Side-chain choices for a minibinder against an AMIN-like domain

An exposed β-strand poses a mixed chemical problem: its backbone needs hydrogen-bond partners, while the side chains around it vary in how readily they give up water. On this target, an AMIN-like domain-containing protein from Nocardiaceae, aromatic rings and a methionine lie among charged residues, beside a proline-rich loop.

Target sequence: MPAVPATDVPSPGGGGPTAAVDDVRIEIDADTGIERVVYLFDGSGVPFWKAGYVAEAVPYGGGPTLPVTGRAIMQVDIMGTALPARRLYDTATPLAGPDRSRVTQLFLLPDTRDVNGTTQSFIGLRAEPAQFEIVTVEDPPQLIIEFR

Starting binder, 76 residues: MVKLIEVEDENGNKWFGFAPEEQYKAAVKKLRELYPDVKLSDVFFQYDPKNGYSYLYIPELDKYLAVSPDLEVVER

Backbone model:
């Protein structure tokens, strides 16, 4: 086999103009107490993302701040997503965390100004977790935030 | 292990990048060399465990910096 050329750089996987957030789940592992927020994508691969704590849940597209409850709000932005037809981004009915979960609720909404397709989300937390991890999974493509 | 890296933007907000720390450092150094006006608050950072590469994506330019496990940085 010939040697791989020195300039053979793999492209990042996932994330294209047709990807969309297909589902969002909030799960608790009963055995470990680990809580997960899972973003499931249609399309191939996991889009690029960033996450951060914010003082307020400010929609990119304007309008009033969202009433996320808890002592902390984690904003997770996911770029390169098509706008799904699903009601996942209905800010009147955010996804509720399970009873006694660290996660109070999750709002998912598009950035209606952004032609590149950013999806914005806000995760309410009853308290800042001691640790969290972020994991990406292929097949099906998922972004997972684990709170410990 | 891949480590979350805390990044402070120009407004004092804290964001988390997802990479081995040394790959993140190499990507940021190269970013500042090539595009000194691009702010860290404006980029996305990801790690692919299958090939060990990290990627710093610059939406403003529709470009990324690919960082190898050996810390070589290539613009694409």
């Amino acid at each position: 086999m010939p040697a791989v050329p020195a300039t053979d750089v793999p492209s990042p996987g996932g994330g294209g103009p047709t990807a969309a957030v297909d589902d969002v789940r909030i799960e608790i592992d009963a055995d470990t107490g680990i809580e997960r927020v899972v973003y499931l994508f249609d399309g191939s691969g996991v889009p690029f993302w960033k996450a951060g704590y914010v003082a307020e849940a400010v929609p990119y597209g304007g309008g009033p701040t969202l009433p996320v409850t808890g002592r902390a709000i984690m904003q997770v932005d996911i770029m390169g997503t098509a706008l799904p037809a699903r009601r996942l981004y209905d800010t009147a009915t955010p996804l509720a965390g399970p009873d006694r979960s660290r996660v109070t609720q999750l709002f998912l909404l598009p950035d209606t100004r952004d032609v590149n397709g950013t999806t914005q989300s806000f995760i309410g937390l009853r308290a800042e977790p001691a640790q969290f991890e972020i994991v990406t999974v292929e097949d099906p493509p998922q972004l997972i935030i684990e709170f410990r | 292990m891949v480590k979350l890296i805390e990044v402070e933007d120009e407004n004092g907000n804290k964001w988390f990048g997802f990479a081995p720390e040394e790959q993140y450092k190499a990507a940021v150094k190269k970013l500042r060399e090539l595009y000194p006006d691009v702010k860290l608050s404006d980029v996305f950072f990801q790690y692919d465990p299958k090939n060990g590469y990290s990627y710093l994506y610059i939406p403003e330019l529709d470009k990324y910096l690919a960082v190898s496990p050996d810390l070589e940085v290539v613009e694409r």

All structures and outcomes here were predicted computationally, and none was checked by experiment.

In the starting model, binder Phe16 in strand 2 made a backbone hydrogen bond with target Ala51. Binder Phe44 in strand 3 lay against target Phe48, Trp49, Lys50, Asp77 and Met79, while strand 4 met the target loop from Val9 to Pro12. All mutations below were in the binder, and each variant was compared with the working design, the best one up to that point.

1. On this prediction, Phe18His/Gln46Gly/Tyr64Ser made binding about the same. His18 in strand 2 kept the packing on target Trp49 and Ile134 and added a hydrogen bond to the Ile134 backbone. Gly46 lost a hydrogen bond to target Pro47, and Ser64 lost contact with target Pro12. Gains and losses may have cancelled.

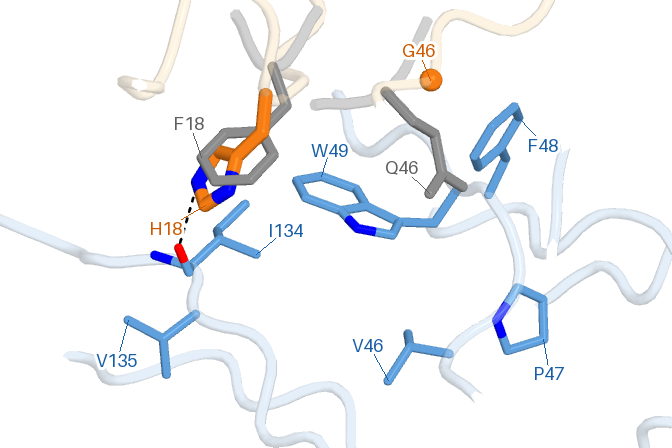
Phe18His/Gln46Gly near target Pro47, Trp49 and Ile134, with old side chains gray, new ones orange and target residues blue. The close-ups each come from a single predicted structure, whose polar contacts are dashed; the description keeps to bonds found in a majority of the models.

2. In the Gln46Tyr/Tyr53Met variant, predicted recognition roughly equalled that of the working design. Binder Gln46 had rested on target Phe48 and Trp49, and binder Tyr53 on target Val9 and Pro10. Both replacements could plausibly cover nonpolar surface, but the model was too uncertain to show whether they did.

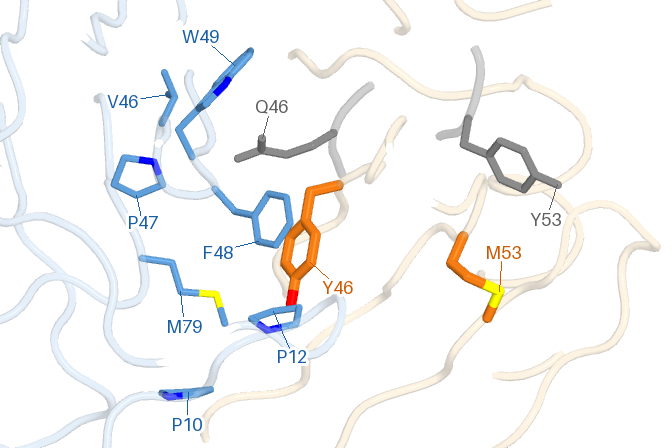
Gln46Tyr/Tyr53Met with target Pro10, Phe48 and Trp49.

3. With Phe16Tyr/Phe44Trp introduced, computed affinity held about steady. Both positions stayed aromatic, with a hydroxyl added to the ring that had met target Gly52, Tyr53 and Phe132, and a larger ring at 44. No reliable pose emerged, so the fit of the tryptophan remained unknown.

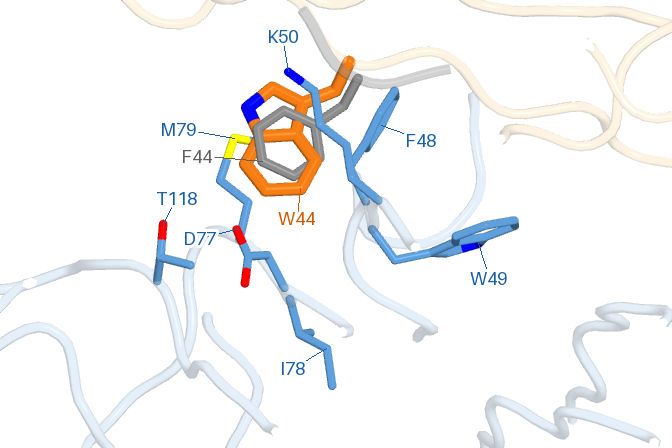
Phe44Trp among target Trp49, Lys50, Asp77 and Met79.

4. For Asn51Tyr/Tyr53Arg, modelled binding persisted essentially unchanged. The original loop asparagine and strand 4 tyrosine had both touched target Pro10, but their replacements could not be placed with confidence. The starting sequence remained the working design.

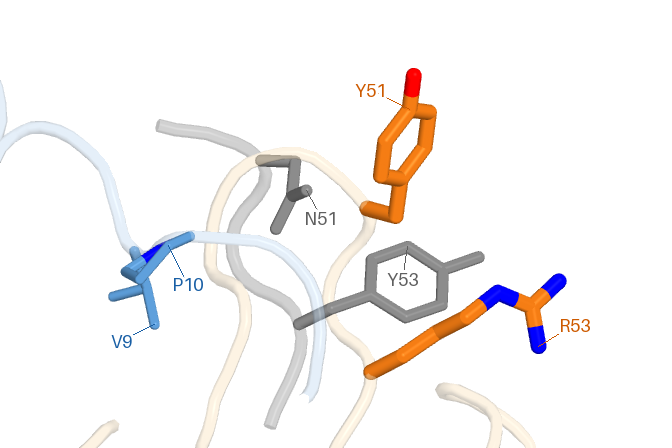
Asn51Tyr/Tyr53Arg beside target Val9 and Pro10.

5. The predicted verdict on Lys14Met/Val43Ile was beneficial. Both original residues had only grazed the target. Met14 in strand 2 now paired its backbone with target Tyr53, and the backbone of loop residue Ile43 hydrogen-bonded to target Lys50. Binder Asp48 also no longer sat near the like charge of target Glu138. Since the new bonds used backbone atoms, the side chains may have acted by adjusting local geometry. Both mutations were carried forward.

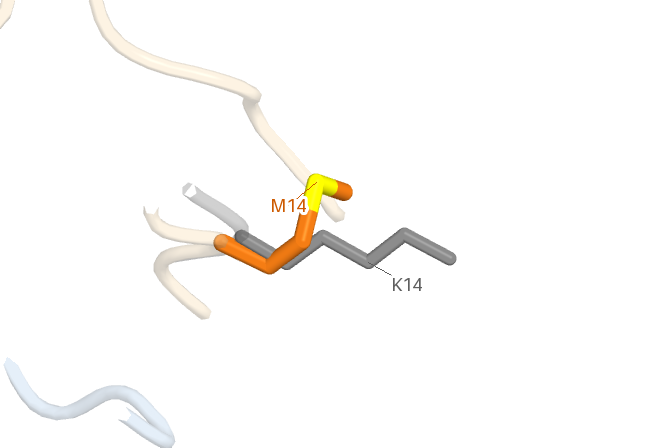
Lys14Met, with no target residue near enough to be drawn.

6. Leu40Ile/Tyr53Trp was predicted to make little difference to binding. Loop residue 40 still just brushed target Lys50, and Trp53 covered target Val9 and Pro10 as tyrosine had. The larger ring apparently offered that loop nothing extra, and neither mutation was kept.

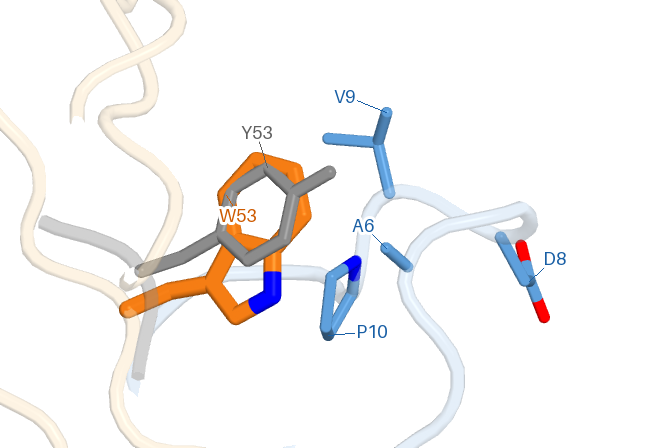
Tyr53Trp near target Ala6, Asp8, Val9 and Pro10.

7. In the Phe44Leu/Gln46Ser variant, predicted recognition was far poorer. Both strand 3 side chains shrank where they had packed against target Phe48 and Trp49, and Gln46 had also been hydrogen-bonding to the Trp49 backbone. Reduced coverage of this aromatic patch was a plausible cause, though there was no dependable pose to confirm it.

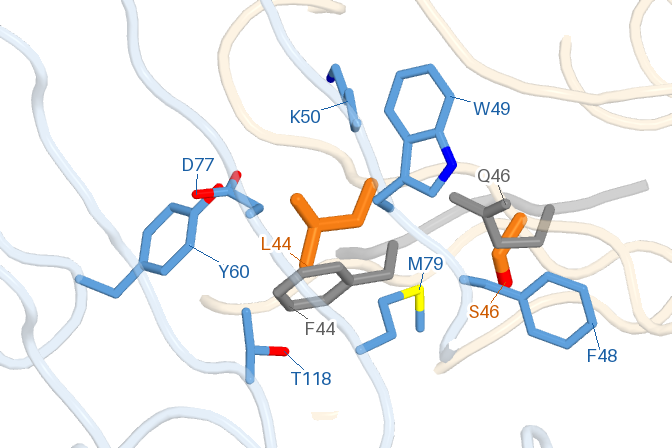
Phe44Leu/Gln46Ser with target Phe48, Trp49, Lys50 and Met79.

8. With Met14Lys/Tyr57Phe introduced, computed affinity rose sharply. The restored Lys14 kept the backbone bond to target Tyr53, so that bond did not require methionine. Phe57 in strand 4 lay on target Phe48 and Met79 as tyrosine had, perhaps avoiding the cost of stripping water from a hydroxyl. Binder Phe45 gained a backbone pairing with target Trp49, while Ile43 lost its bond to target Lys50. This became the working design, with the two contributions unseparated.

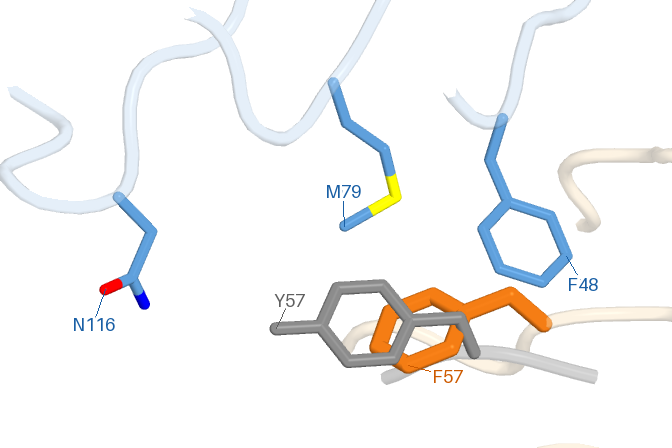
Tyr57Phe beside target Phe48, Met79 and Asn116.

9. For Tyr53Trp/Pro59Thr/Glu60Lys, modelled binding deteriorated greatly. Trp53 reached target Val9 as well as Pro10. In the binder loop, Thr59 found a new contact with target Val115, while residue 60 still had no steady partner. However, binder Phe45 and Gln46 lost hydrogen bonds to the target backbone as others formed. That rearrangement may have outweighed the added packing.

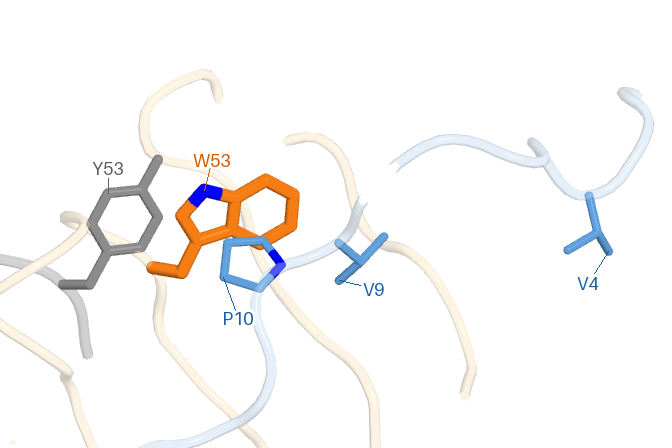
Tyr53Trp with target Val4, Val9 and Pro10.

10. The prediction for Phe44Asn/Phe57Tyr was strongly detrimental. Asn44 hydrogen-bonded to the backbone of target Trp49 but gave up the ring's contacts with target Phe48 and Asp77. Tyr57 returned a hydroxyl to the neighbourhood of target Phe48 and Met79. Both changes added polarity against largely nonpolar surface, so either could have contributed.

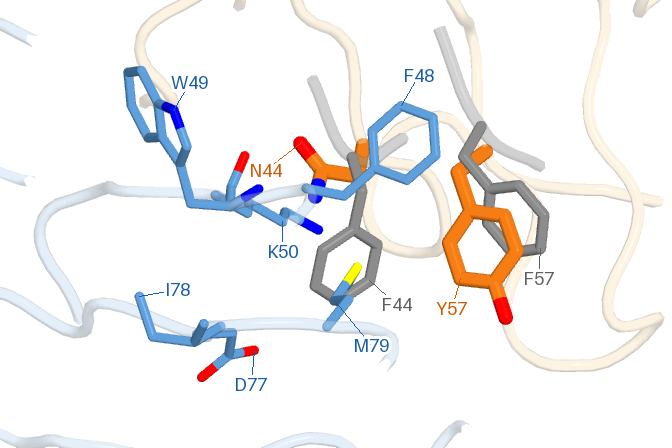
Phe44Asn/Phe57Tyr among target Phe48, Trp49, Asp77 and Met79.

11. On this prediction, Gly17Tyr/Pro59Thr/Glu60Lys made binding stronger. None of the old residues had steadily touched the target. Thr59 now packed against target Met79, while Tyr17 and Lys60 grazed target Lys50 and Arg113, respectively. Binder Phe44 traded target Phe48 for Ile78. Tyrosine favors β-structure more than glycine does and may have steadied strand 2. The same loop pair had appeared in variant 9, so context seemed to matter. All three mutations were carried forward.

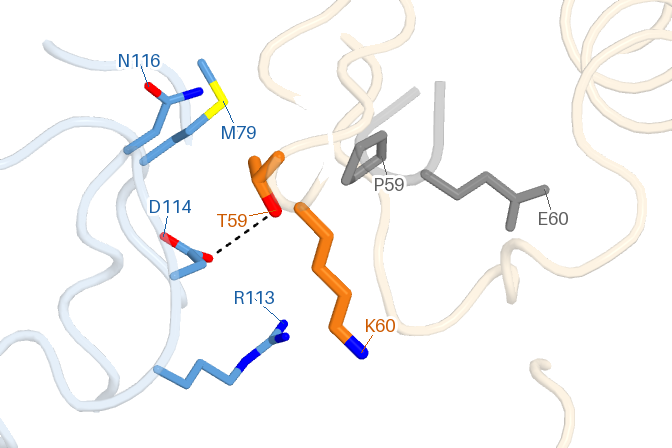
Pro59Thr/Glu60Lys near target Met79, Arg113 and Asn116.

12. In the Phe44Pro/Ala66Leu variant, predicted recognition was much poorer than in the working design. Pro44 retained only target Lys50, the pose shifted, and binder Phe57 and Thr59 came off target Met79. Proline lacks both an aromatic face and a backbone NH, so it probably disturbed strand 3 as well as the packing. Closer contact between Leu66 in strand 5 and target Val9 did not compensate.

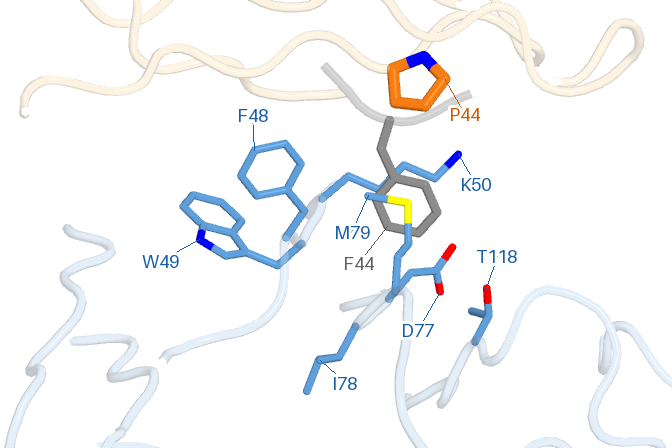
Phe44Pro with target Trp49, Lys50, Ile78 and Met79.

13. With Tyr53Trp/Phe57Met introduced, expected affinity stayed about level. Met57 touched target Pro12, Phe48 and Met79 just as phenylalanine had, suggesting that a flexible nonpolar chain could serve there. Trp53 again added contact with target Val9, and the working design stayed as it was.

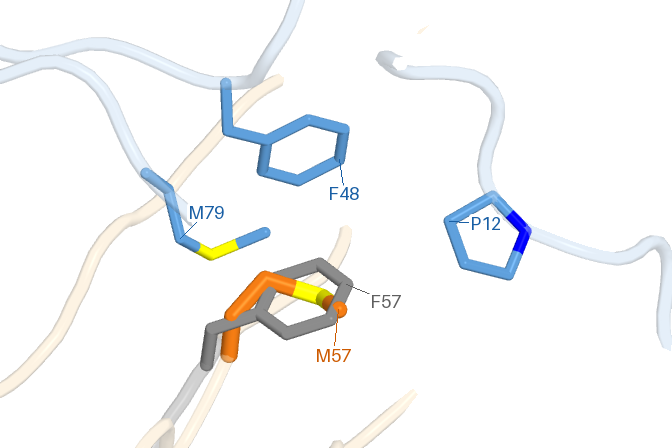
Phe57Met beside target Pro12, Phe48 and Met79.

14. For Trp15Glu/Ser41Trp/Phe44Asp, modelled binding worsened severely. Binder Trp15 had covered target Lys50, Ala51, Gly52 and Gln75, and the Ser41 backbone had bonded to that lysine. Two aromatic residues became acids, one where the ring had touched target Asp77, and a small loop residue became bulky. Lost packing and charge repulsion were reasonable suspects, but no trustworthy pose was obtained.

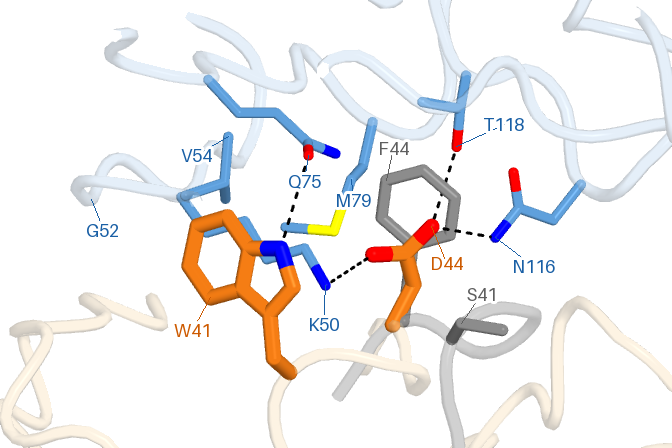
Ser41Trp/Phe44Asp near target Lys50, Gln75 and Met79.

15. The computed verdict on Tyr17Ile/Phe44Tyr was detrimental. Ile17 lost the light touch on target Lys50. Tyr44 kept most of the old contacts but lost target Ile78, possibly because its hydroxyl was awkward to accommodate. Either mutation could have caused the decline, and neither was kept.

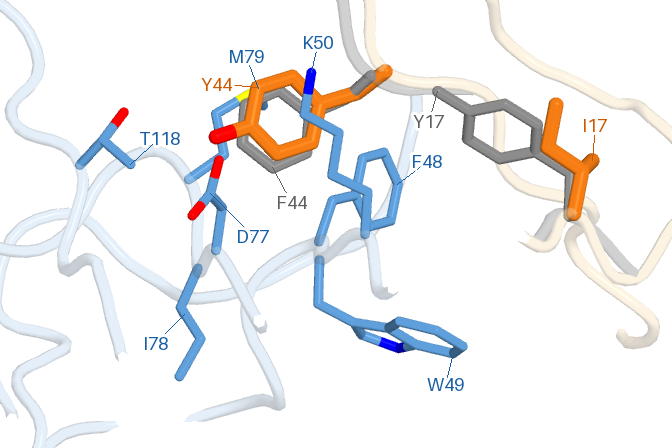
Tyr17Ile/Phe44Tyr with target Lys50, Asp77, Ile78 and Met79.

16. Lys50Arg/Tyr55Trp/Phe57Leu was predicted to make binding far weaker. Binder loop residue 50 made no steady contact in either form. Trp55 in strand 4 touched more of the target but lost the tyrosine's hydrogen bond to the backbone of target Pro10, and Leu57 no longer reached target Pro12. Binder Phe18 and Phe44 also lost contacts, suggesting a poorer fit beyond the mutated strand.

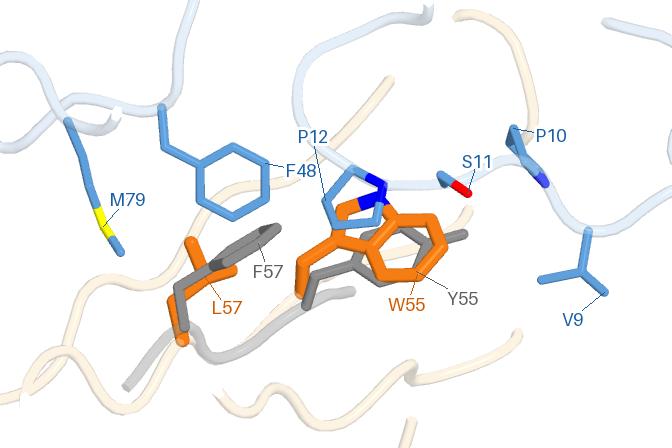
Tyr55Trp/Phe57Leu beside target Pro10, Ser11, Pro12 and Phe48.

The best design overall was variant 11, predicted to bind far better than the start. It carried Gly17Tyr/Val43Ile/Tyr57Phe/Pro59Thr/Glu60Lys.

Final sequence: MVKLIEVEDENGNKWFYFAPEEQYKAAVKKLRELYPDVKLSDIFFQYDPKNGYSYLFITKLDKYLAVSPDLEVVER

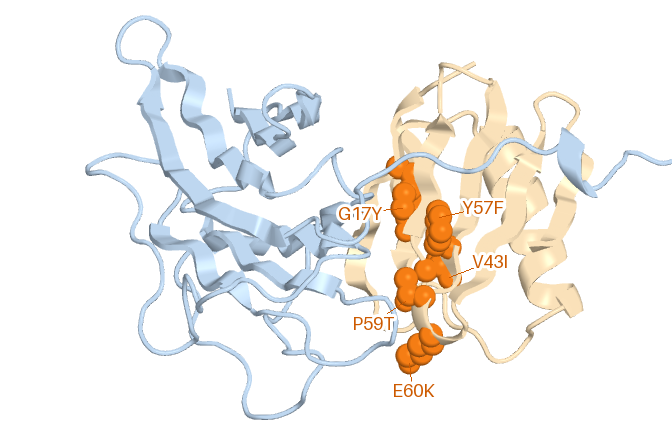
The final complex, with the target pale blue, the binder pale orange and side chains that differ from the start as orange spheres.

Overall, the predictions favored a binder that paired with the target's exposed strand and covered the nonpolar surface beside it. Binder positions 14 and 16 supplied backbone bonds to target Tyr53 and Ala51, with aromatic Trp15 and Phe16 packing alongside, and the backbone at 41 and 43 engaged target Lys50. Phenylalanine was favored at binder 44, against target Trp49, Lys50 and Asp77 through Met79. The favored designs also had phenylalanine or methionine at 57, over target Phe48 and Met79, and tyrosine at 55, bonded to target Pro10. Binder position 53 appeared more permissive, while Tyr17, Thr59 and Lys60 were supported only as a set.

The predictions argued most consistently against giving up the aromatic ring at 44: every such variant fared far worse, although each carried other mutations too. They also suggested caution with hydroxyls at 44 or 57, and with added bulk that came at the expense of hydrogen bonds to the target backbone.